Interviewer: The target is an F-box associated domain-containing protein from Caenorhabditis remanei: MDSYWFTLESLLACTCTTILLWESDLENKDLDEVLKKFKTGGFPNLELLKIQSRNIKNNRTKILGMNLRELNEMVIQTDDGLKKATIRHRYGRIEMSVNSSE

The starting antibody Fv, numbered sequentially along each chain, is: VH: EVQLVESGGGLVQPGGSLRLSCAASGFTLSDSLVNWVRQAPGKGLEWVGQILIDGEDITTHYAESVKGRFTISRDDSKNSLYLQMNSLKTEDTAVYYCARFYLDLKKPYYWGQGTTVTVSS VL: DIVMTQTPLSLSVTPGQPASISCKSSQSLDPIHGFGDLNWVLQKPGQSPQRLIYNISNRDSGVPDRFSGSGSGTDFTLKISRVEAEDVGVYYCMQMDELPTFGQGTKLEIK

The two are predicted to dock like this:
Amino acid sequence: MDSYWFTLESLLACTCTTILLWESDLENKDLDEVLKKFKTGGFPNLELLKIQSRNIKNNRTKILGMNLRELNEMVIQTDDGLKKATIRHRYGRIEMSVNSSE
Amino acid sequence: EVQLVESGGGLVQPGGSLRLSCAASGFTLSDSLVNWVRQAPGKGLEWVGQILIDGEDITTHYAESVKGRFTISRDDSKNSLYLQMNSLKTEDTAVYYCARFYLDLKKPYYWGQGTTVTVSS
Amino acid sequence: DIVMTQTPLSLSVTPGQPASISCKSSQSLDPIHGFGDLNWVLQKPGQSPQRLIYNISNRDSGVPDRFSGSGSGTDFTLKISRVEAEDVGVYYCMQMDELPTFGQGTKLEIK
């Protein structure tokens, strides 16, 4: 799913297995909300999320309590322990790959 | 205007060292992505390494052919980058460019004029 | 590292005729596998390189519309619909889905 005009509300409501957002206006606070929802199981079908945004950058806004450098290559587990996600960040691009913990 | 000027090239023997400079004007190095690219005589372009400066976070990456021998650094007081080249080999002979890239793909790349390094006995 | 392979390595073209340059990546750059960050760079004789096309098909400002980029997956093409004398130089494809890598270059000459 490619979108230049995709809102945070639309992203949070998506039940897709793959979400691709190119040239979005999402900010660090929006990514923080997305990742918090992932941790609570709010994306049950998600396998891949890719976001490119000029507004996701190293600033004072933390994402899961971390800056972008700390978040890179981080493994995030859902609260129920059933899924893991690996976060990568490069060149204003965020990639989250979801795997079952089985 | 955005400008980059490379300097410090020269003739050096194998095993020697050389430091190249990349002086930036028209922008500050904060929030910048700068790549070093080289071109051996009569050959194509080869990426050498990069420095990404994002606020206080600085990351560097290098091509496998130079990893462990080359180091990119900066001097904010001179708005300049350096390429420290150690343990030079004859295959390192090239024109070396520094180039300002942007994370916003719509912005153009800015290249310096290049500086020549010759590694020969 | 993503290896970029260009063909042909040299072209000699009569002015006004079309030219086509192929670039092949060792990994898919499709949105599922990558970001599609495929660029075309021209180095004219005696000059520093300059980008012509970014993100597969987008022309940079000031690039004539006779230049077009296309492709997907691992296969990409730069086309010049009518070659002019000012188009001479070496054309490189370059990817930035990962750390940058260049193709070998294609030298374009006027016949």
């Amino acid at each position: 799913m490619d979108s230049y005009w995709f809102t945070l509300e639309s992203l949070l409501a998506c039940t897709c297995t793959t979400i691709l957002l190119w040239e979005s206006d999402l900010e660090n606070k929006d990514l923080d909300e997305v990742l918090k929802k992932f941790k609570t199981g709010g994306f049950p079908n998600l396998e891949l999320l890719k976001i490119q945004s000029r507004n996701i950058k190293n600033n004072r806004t933390k994402i899961l309590g971390m800056n972008l450098r700390e978040l890179n290559e981080m493994v995030i587990q859902t609260d129920d322990g059933l899924k893991k996600a690996t976060i990568r960040h490069r060149y204003g691009r965020i990639e989250m790959s979801v795997n079952s913990s089985e | 205007e955005v400008q980059l000027v490379e300097s410090g090239g020269g003739l050096v023997q194998p095993g020697g060292s050389l430091r190249l400079s990349c002086a930036a004007s028209g922008f500050t190095l904060s929030d910048s992505l700068v790549n070093w690219v080289r071109q051996a005589p009569g050959k194509g372009l080869e990426w050498v390494g990069q420095i990404l400066i994002d606020g206080e976070d600085i990351t560097t990456h290098y091509a496998e052919s130079v990893k462990g021998r080359f180091t990119i650094s900066r001097d904010d007081s001179k708005n300049s980058l350096y390429l420290q080249m150690n343990s030079l080999k004859t295959e390192d002979t090239a024109v070396y460019y520094c180039a300002r890239f942007y994370l916003d793909l719509k912005k153009p790349y800015y290249w310096g004029q290049g500086t020549t390094v010759t590694v020969s006995s | 590292d993503i290896v970029m392979t260009q063909t042909p390595l040299s072209l000699s073209v009569t002015p006004g005729q079309p030219a086509s340059i192929s670039c092949k990546s060792s990994q898919s750059l499709d949105p599922i596998h990558g970001f599609g960050d495929l660029n075309w760079v021209l180095q004219k004789p005696g000059q520093s390189p300059q980008r012509l096309i970014y993100n597969i098909s987008n022309r940079d400002s000031g690039v004539p519309d006779r230049f077009s980029g296309s492709g997907s997956g691992t296969d990409f093409t730069l086309k010049i619909s009518r070659v002019e004398a000012e188009d001479v130089g070496v054309y490189y494809c370059m990817q930035m889905d990962e750390l940058p890598t260049f193709g070998q270059g294609t030298k374009l000459e006027i016949k």

Designer: Every structure and binding effect discussed here is a computational prediction, not a measurement.

Interviewer: Judge the light-chain L99D variant: does binding drop?

Designer: No, predicted binding climbs. The CDR-L3 leucine only grazes target R90 and Y91, whereas aspartate forms a salt bridge with R90. Heavy-chain Q50 and H61 also gain contacts with that arginine, so engaging it probably explains the benefit. This becomes the baseline.

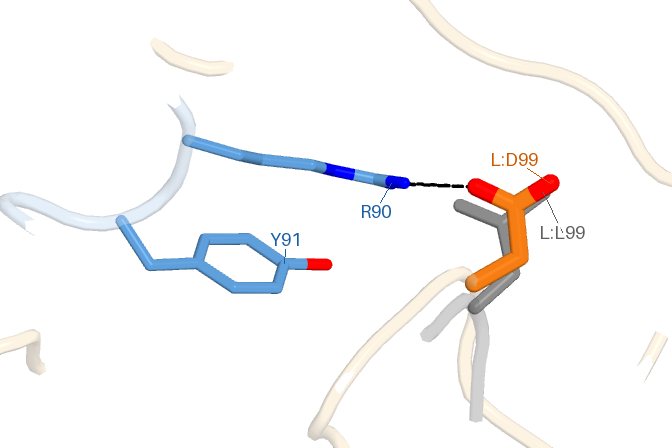
Light-chain L99D beside target R90 and Y91, with the old side chain gray, the new one orange and target residues blue. Each close-up shows one of several predicted models, with close polar atoms joined by dashes; only those that persist from model to model count as bonds in the text.

Interviewer: What happens when the binder carries light-chain G34F?

Designer: Predicted binding deteriorates sharply. This CDR-L1 glycine makes a backbone hydrogen bond with target K50, and with phenylalanine no reliable bound arrangement emerges. The loop may need glycine's small size or unusual backbone angles. The baseline stands.

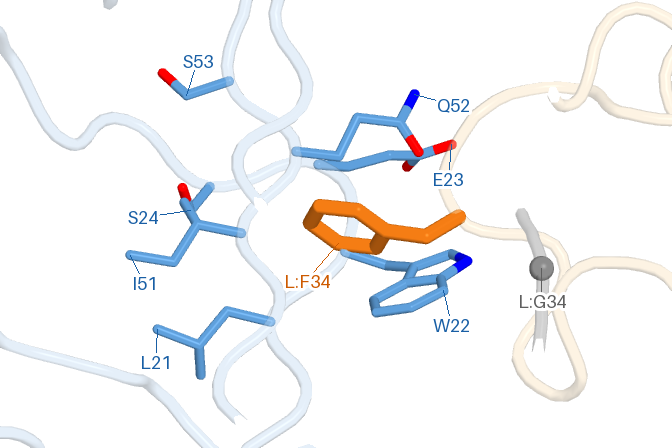
Light-chain G34F, laid onto the baseline pose, near target W22, E23, I51 and Q52.

Interviewer: Comment on whether light-chain G34E+D99E favours or disfavours binding.

Designer: It strongly disfavours modelled binding and is dropped. The complex is too uncertain to trace either the backbone bond to target K50 or the salt bridge to target R90. Losing glycine again is a plausible cause, but the longer acid at light-chain position 99 could contribute.

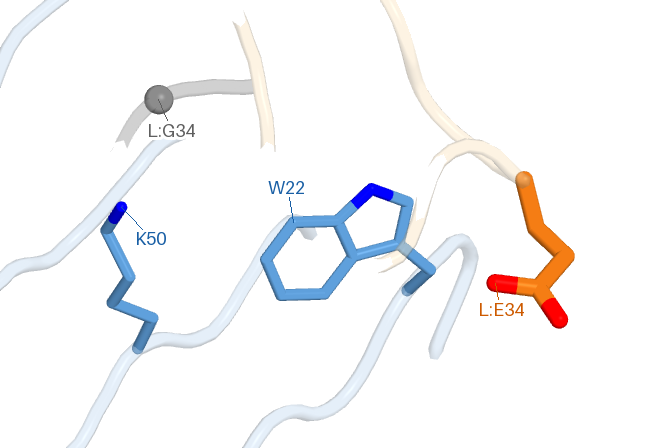
Light-chain G34E, laid onto the baseline pose, near target W22 and K50.

Interviewer: Tell me whether heavy-chain Q50K gains or loses affinity.

Designer: It loses predicted affinity, so glutamine stays. In CDR-H2, Q50 hydrogen-bonds to target R90 and Y91 and rests against the tyrosine. The lysine variant cannot be placed reliably, though a positive charge beside that arginine would plausibly be repelled.

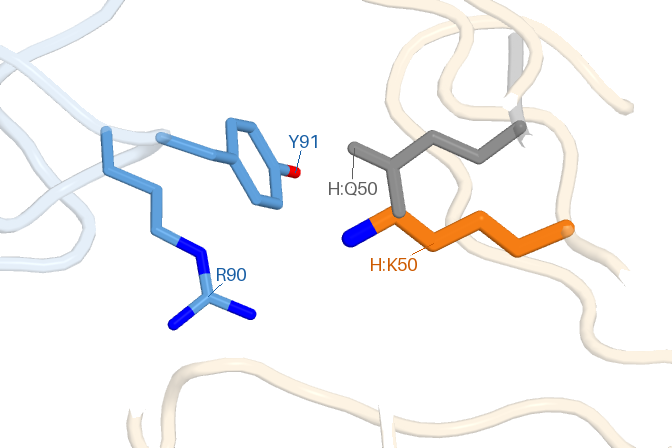
Heavy-chain Q50K beside target R90 and Y91.

Interviewer: Does light-chain F35W improve complementarity at the interface?

Designer: Yes, computed binding improves. The CDR-L1 phenylalanine lies against target W22, K50 and R93. Tryptophan keeps those contacts, reaches target I51 and Q52, and adds a backbone hydrogen bond with W22. Its larger ring seems to cover these strands better. Meanwhile, target Y91 gains packing from heavy-chain L52 and loses it from light-chain M96. The mutation is carried forward.

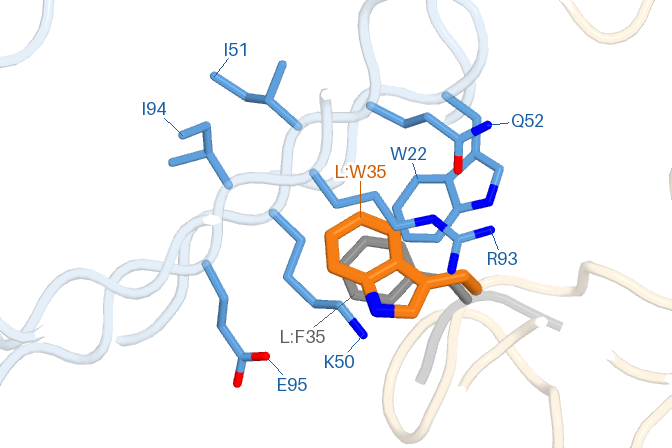
Light-chain F35W among target W22, K50, I51, Q52 and R93.

Interviewer: Hypothetically, would heavy-chain D31W+F101S make binding worse or better?

Designer: Better, by prediction, and both join the baseline. Neither original residue has a steady target contact. Now the CDR-H1 tryptophan leans on target K57, and both it and the CDR-H3 serine make backbone hydrogen bonds with target Y91. Heavy-chain L33, L52 and L103 gain contacts too, although light-chain D99 loses its salt bridge. This variant cannot divide the credit between the mutations.

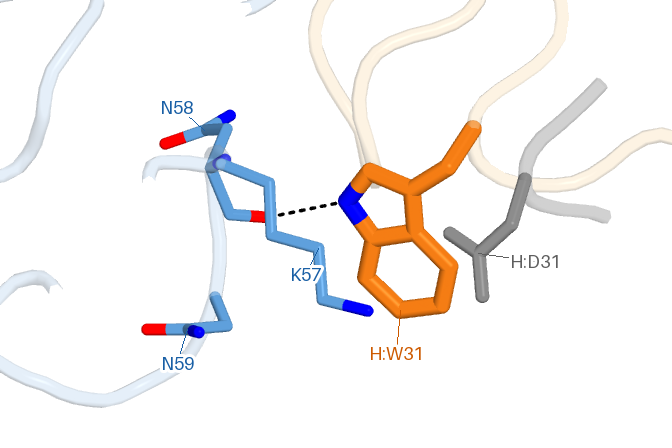
Heavy-chain D31W near target K57, N58 and N59.

Interviewer: Judge heavy-chain D57S: does binding drop?

Designer: Yes, it is predicted to drop, so aspartate stays. That CDR-H2 residue sits against target R69. Serine hydrogen-bonds to R69 and touches target N58, and the light-chain D99 salt bridge returns. However, heavy-chain W31 and D54 lose backbone bonds, and heavy-chain L52 leaves target R90. Those losses apparently outweigh the gains.

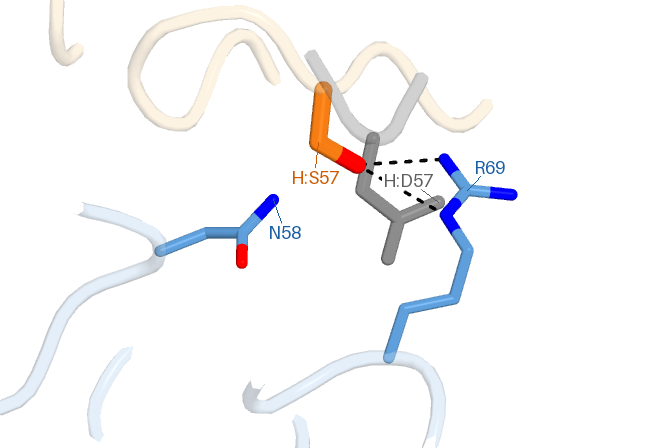
Heavy-chain D57S beside target N58 and R69.

Interviewer: What happens to binding with heavy-chain W31S?

Designer: It is expected to deteriorate. Serine merely brushes target Y91, giving up the backbone bond there and the packing against target K57. Heavy-chain L103 and light-chain D97 also lose backbone bonds. This single change suggests that tryptophan matters in the earlier pair, perhaps because its broad ring rests along the lysine's hydrocarbon stem. It stays.

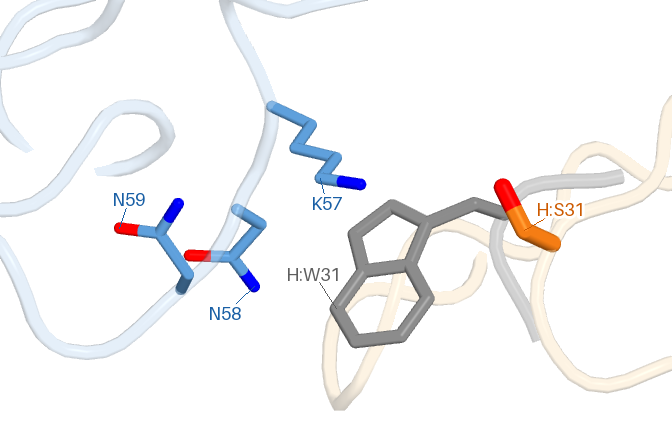
Heavy-chain W31S near target K57, N58 and N59.

Interviewer: Does heavy-chain L103F + light-chain W35F favour or disfavour binding?

Designer: It heavily disfavours predicted binding, and neither is kept. The CDR-H3 leucine contacts target R54, K57 and Y91, while the tryptophan covers the patch around target K50. The variant has no dependable pose. Undoing the helpful tryptophan probably costs something, but the effect of a ring replacing leucine is not isolated.

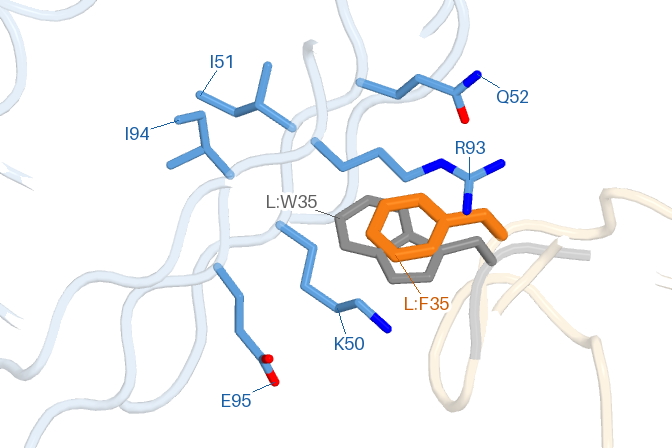
Light-chain W35F among target K50, I51, Q52 and R93.

Interviewer: Tell me whether heavy-chain L103I gains or loses affinity.

Designer: Neither; computed affinity is about the same. Isoleucine preserves the packing against target R54 and Y91 and the backbone bond to Y91, while losing contact with target K57. A similarly sized aliphatic side chain appears sufficient. The baseline keeps leucine.

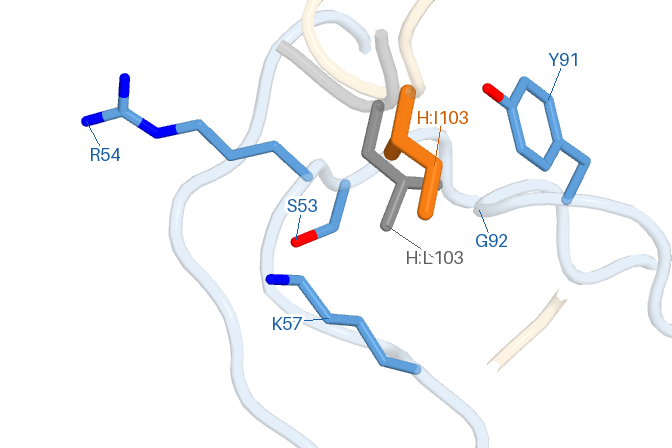
Heavy-chain L103I beside target R54, K57 and Y91.

Interviewer: Does heavy-chain D104G improve complementarity?

Designer: No, modelled binding worsens. The CDR-H3 aspartate forms a salt bridge with target R54, whereas glycine only skims target Q52 and R54. Heavy-chain W31 and L33 also lose backbone bonds to target Y91. Salt bridges gained by heavy-chain D57 and light-chain D99 seemingly fail to compensate, and aspartate stays.

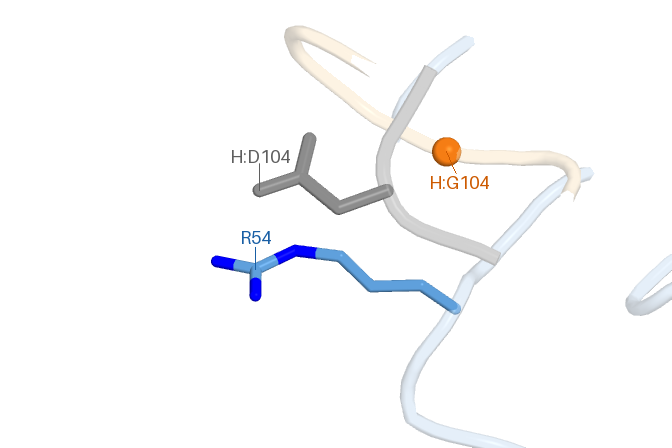
Heavy-chain D104G beside target R54.

Interviewer: Hypothetically, would heavy-chain D54A make binding worse or better?

Designer: Far worse, in the prediction. This CDR-H2 aspartate nestles against target N58, with hydrogen bonds involving the backbones of both. Alanine has no side-chain hydrogen-bond acceptor, and the variant finds no convincing placement. The aspartate probably anchors this loop, and it is retained.

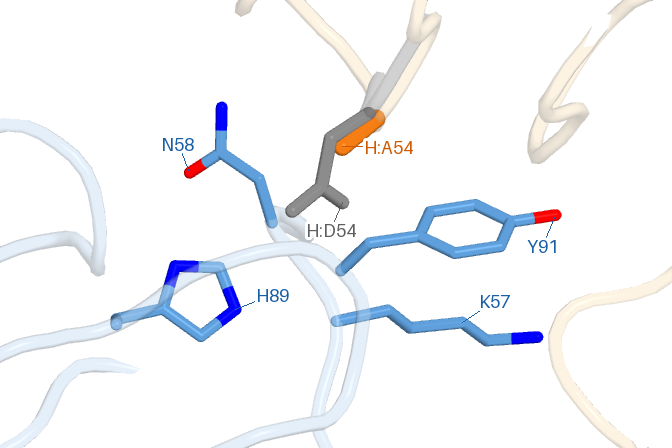
Heavy-chain D54A, laid onto the baseline pose, near target K57, N58, H89 and Y91.

Interviewer: Judge light-chain Y54K+D97Q: does binding drop?

Designer: Yes, predicted binding drops steeply, so the baseline holds. Framework Y54 scarcely reaches target E23, while D97 in CDR-L3 makes a backbone hydrogen bond with target R93. The new contacts are too uncertain to describe. Adding a positive charge and removing a negative one may suit this basic surface poorly, but neither mutation can be blamed alone.

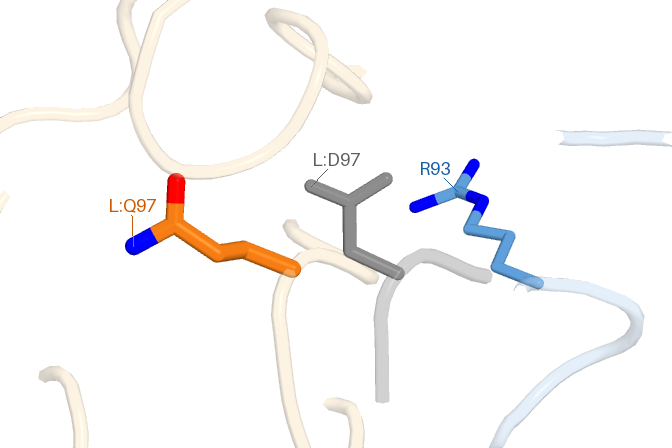
Light-chain D97Q beside target R93.

Interviewer: What happens when the binder carries heavy-chain Y102A?

Designer: Predicted binding improves, making this the baseline. Tyrosine and alanine both make only glancing contact with target Y91, so the local contacts do not explain it. Light-chain N58 gains a hydrogen bond to target E23, perhaps because trimming CDR-H3 lets neighbouring loops settle differently.

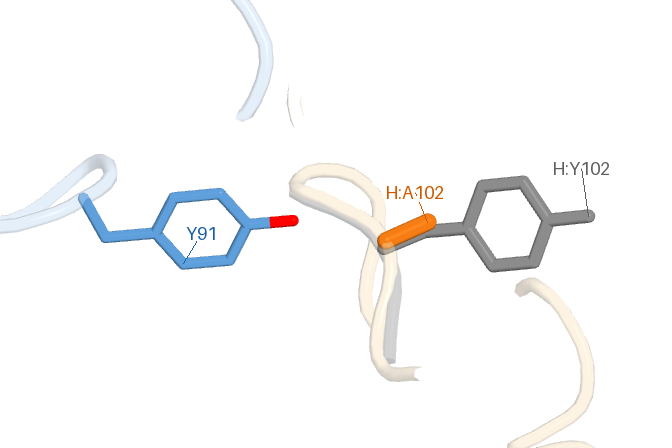
Heavy-chain Y102A near target Y91.

Interviewer: Comment on whether heavy-chain S32D + light-chain D37I favours or disfavours binding.

Designer: It greatly disfavours computed binding and is set aside. In CDR-H1, aspartate turns serine's faint contact with target Y91 into a backbone hydrogen bond. In CDR-L1, isoleucine replaces a salt bridge to target R93 with simple packing. The bond to target E23 disappears, as does heavy-chain L103's contact with target R54. Losing the charge pair is a plausible cause, though not an isolated one.

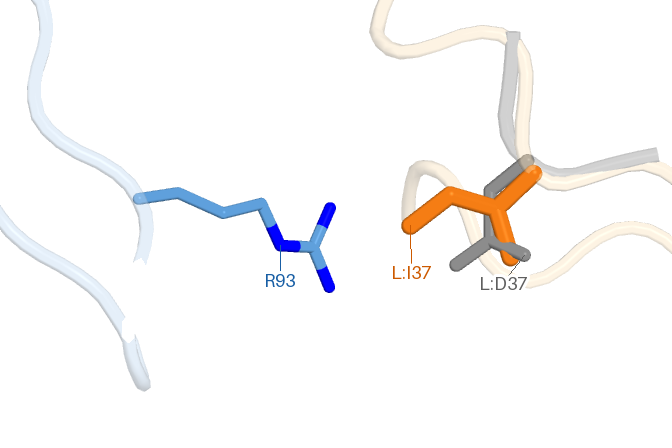
Light-chain D37I beside target R93.

Interviewer: Which design ranks best overall?

Designer: The one with heavy-chain D31W+F101S+Y102A and light-chain F35W+L99D. Its predicted binding is far better than the start's, and its interface is modelled with confidence: VH: EVQLVESGGGLVQPGGSLRLSCAASGFTLSWSLVNWVRQAPGKGLEWVGQILIDGEDITTHYAESVKGRFTISRDDSKNSLYLQMNSLKTEDTAVYYCARSALDLKKPYYWGQGTTVTVSS VL: DIVMTQTPLSLSVTPGQPASISCKSSQSLDPIHGWGDLNWVLQKPGQSPQRLIYNISNRDSGVPDRFSGSGSGTDFTLKISRVEAEDVGVYYCMQMDEDPTFGQGTKLEIK

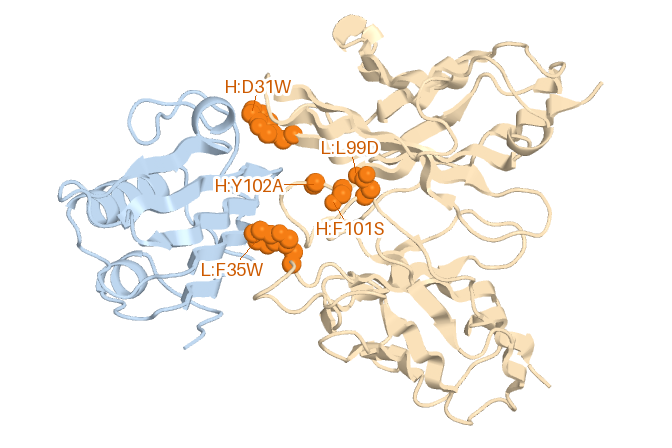
The final complex, with the target pale blue, the binder pale orange and side chains that differ from the start as orange spheres.

Interviewer: What does this target want from a binder?

Designer: The predictions favour acids facing its arginines: heavy-chain D104 at target R54, heavy-chain D57 at target R69 and probably light-chain D37 at target R93. Light-chain D99 helps when introduced, although its salt bridge is absent from the final model. Heavy-chain D54 and Q50 supply hydrogen bonds to target N58 and R90, respectively.

They also favour tryptophan at heavy-chain 31 and light-chain 35, leucine or isoleucine at heavy-chain 103, and glycine at light-chain 34. Target Y91 is the hub, held by heavy-chain packing and backbone bonds, with small residues at heavy-chain 101 and 102 alongside.

They argue against replacing that glycine, shrinking either tryptophan, stripping away those acids or putting lysine beside target R90. A new contact is worth having only if it outweighs what the rest of the interface gives up.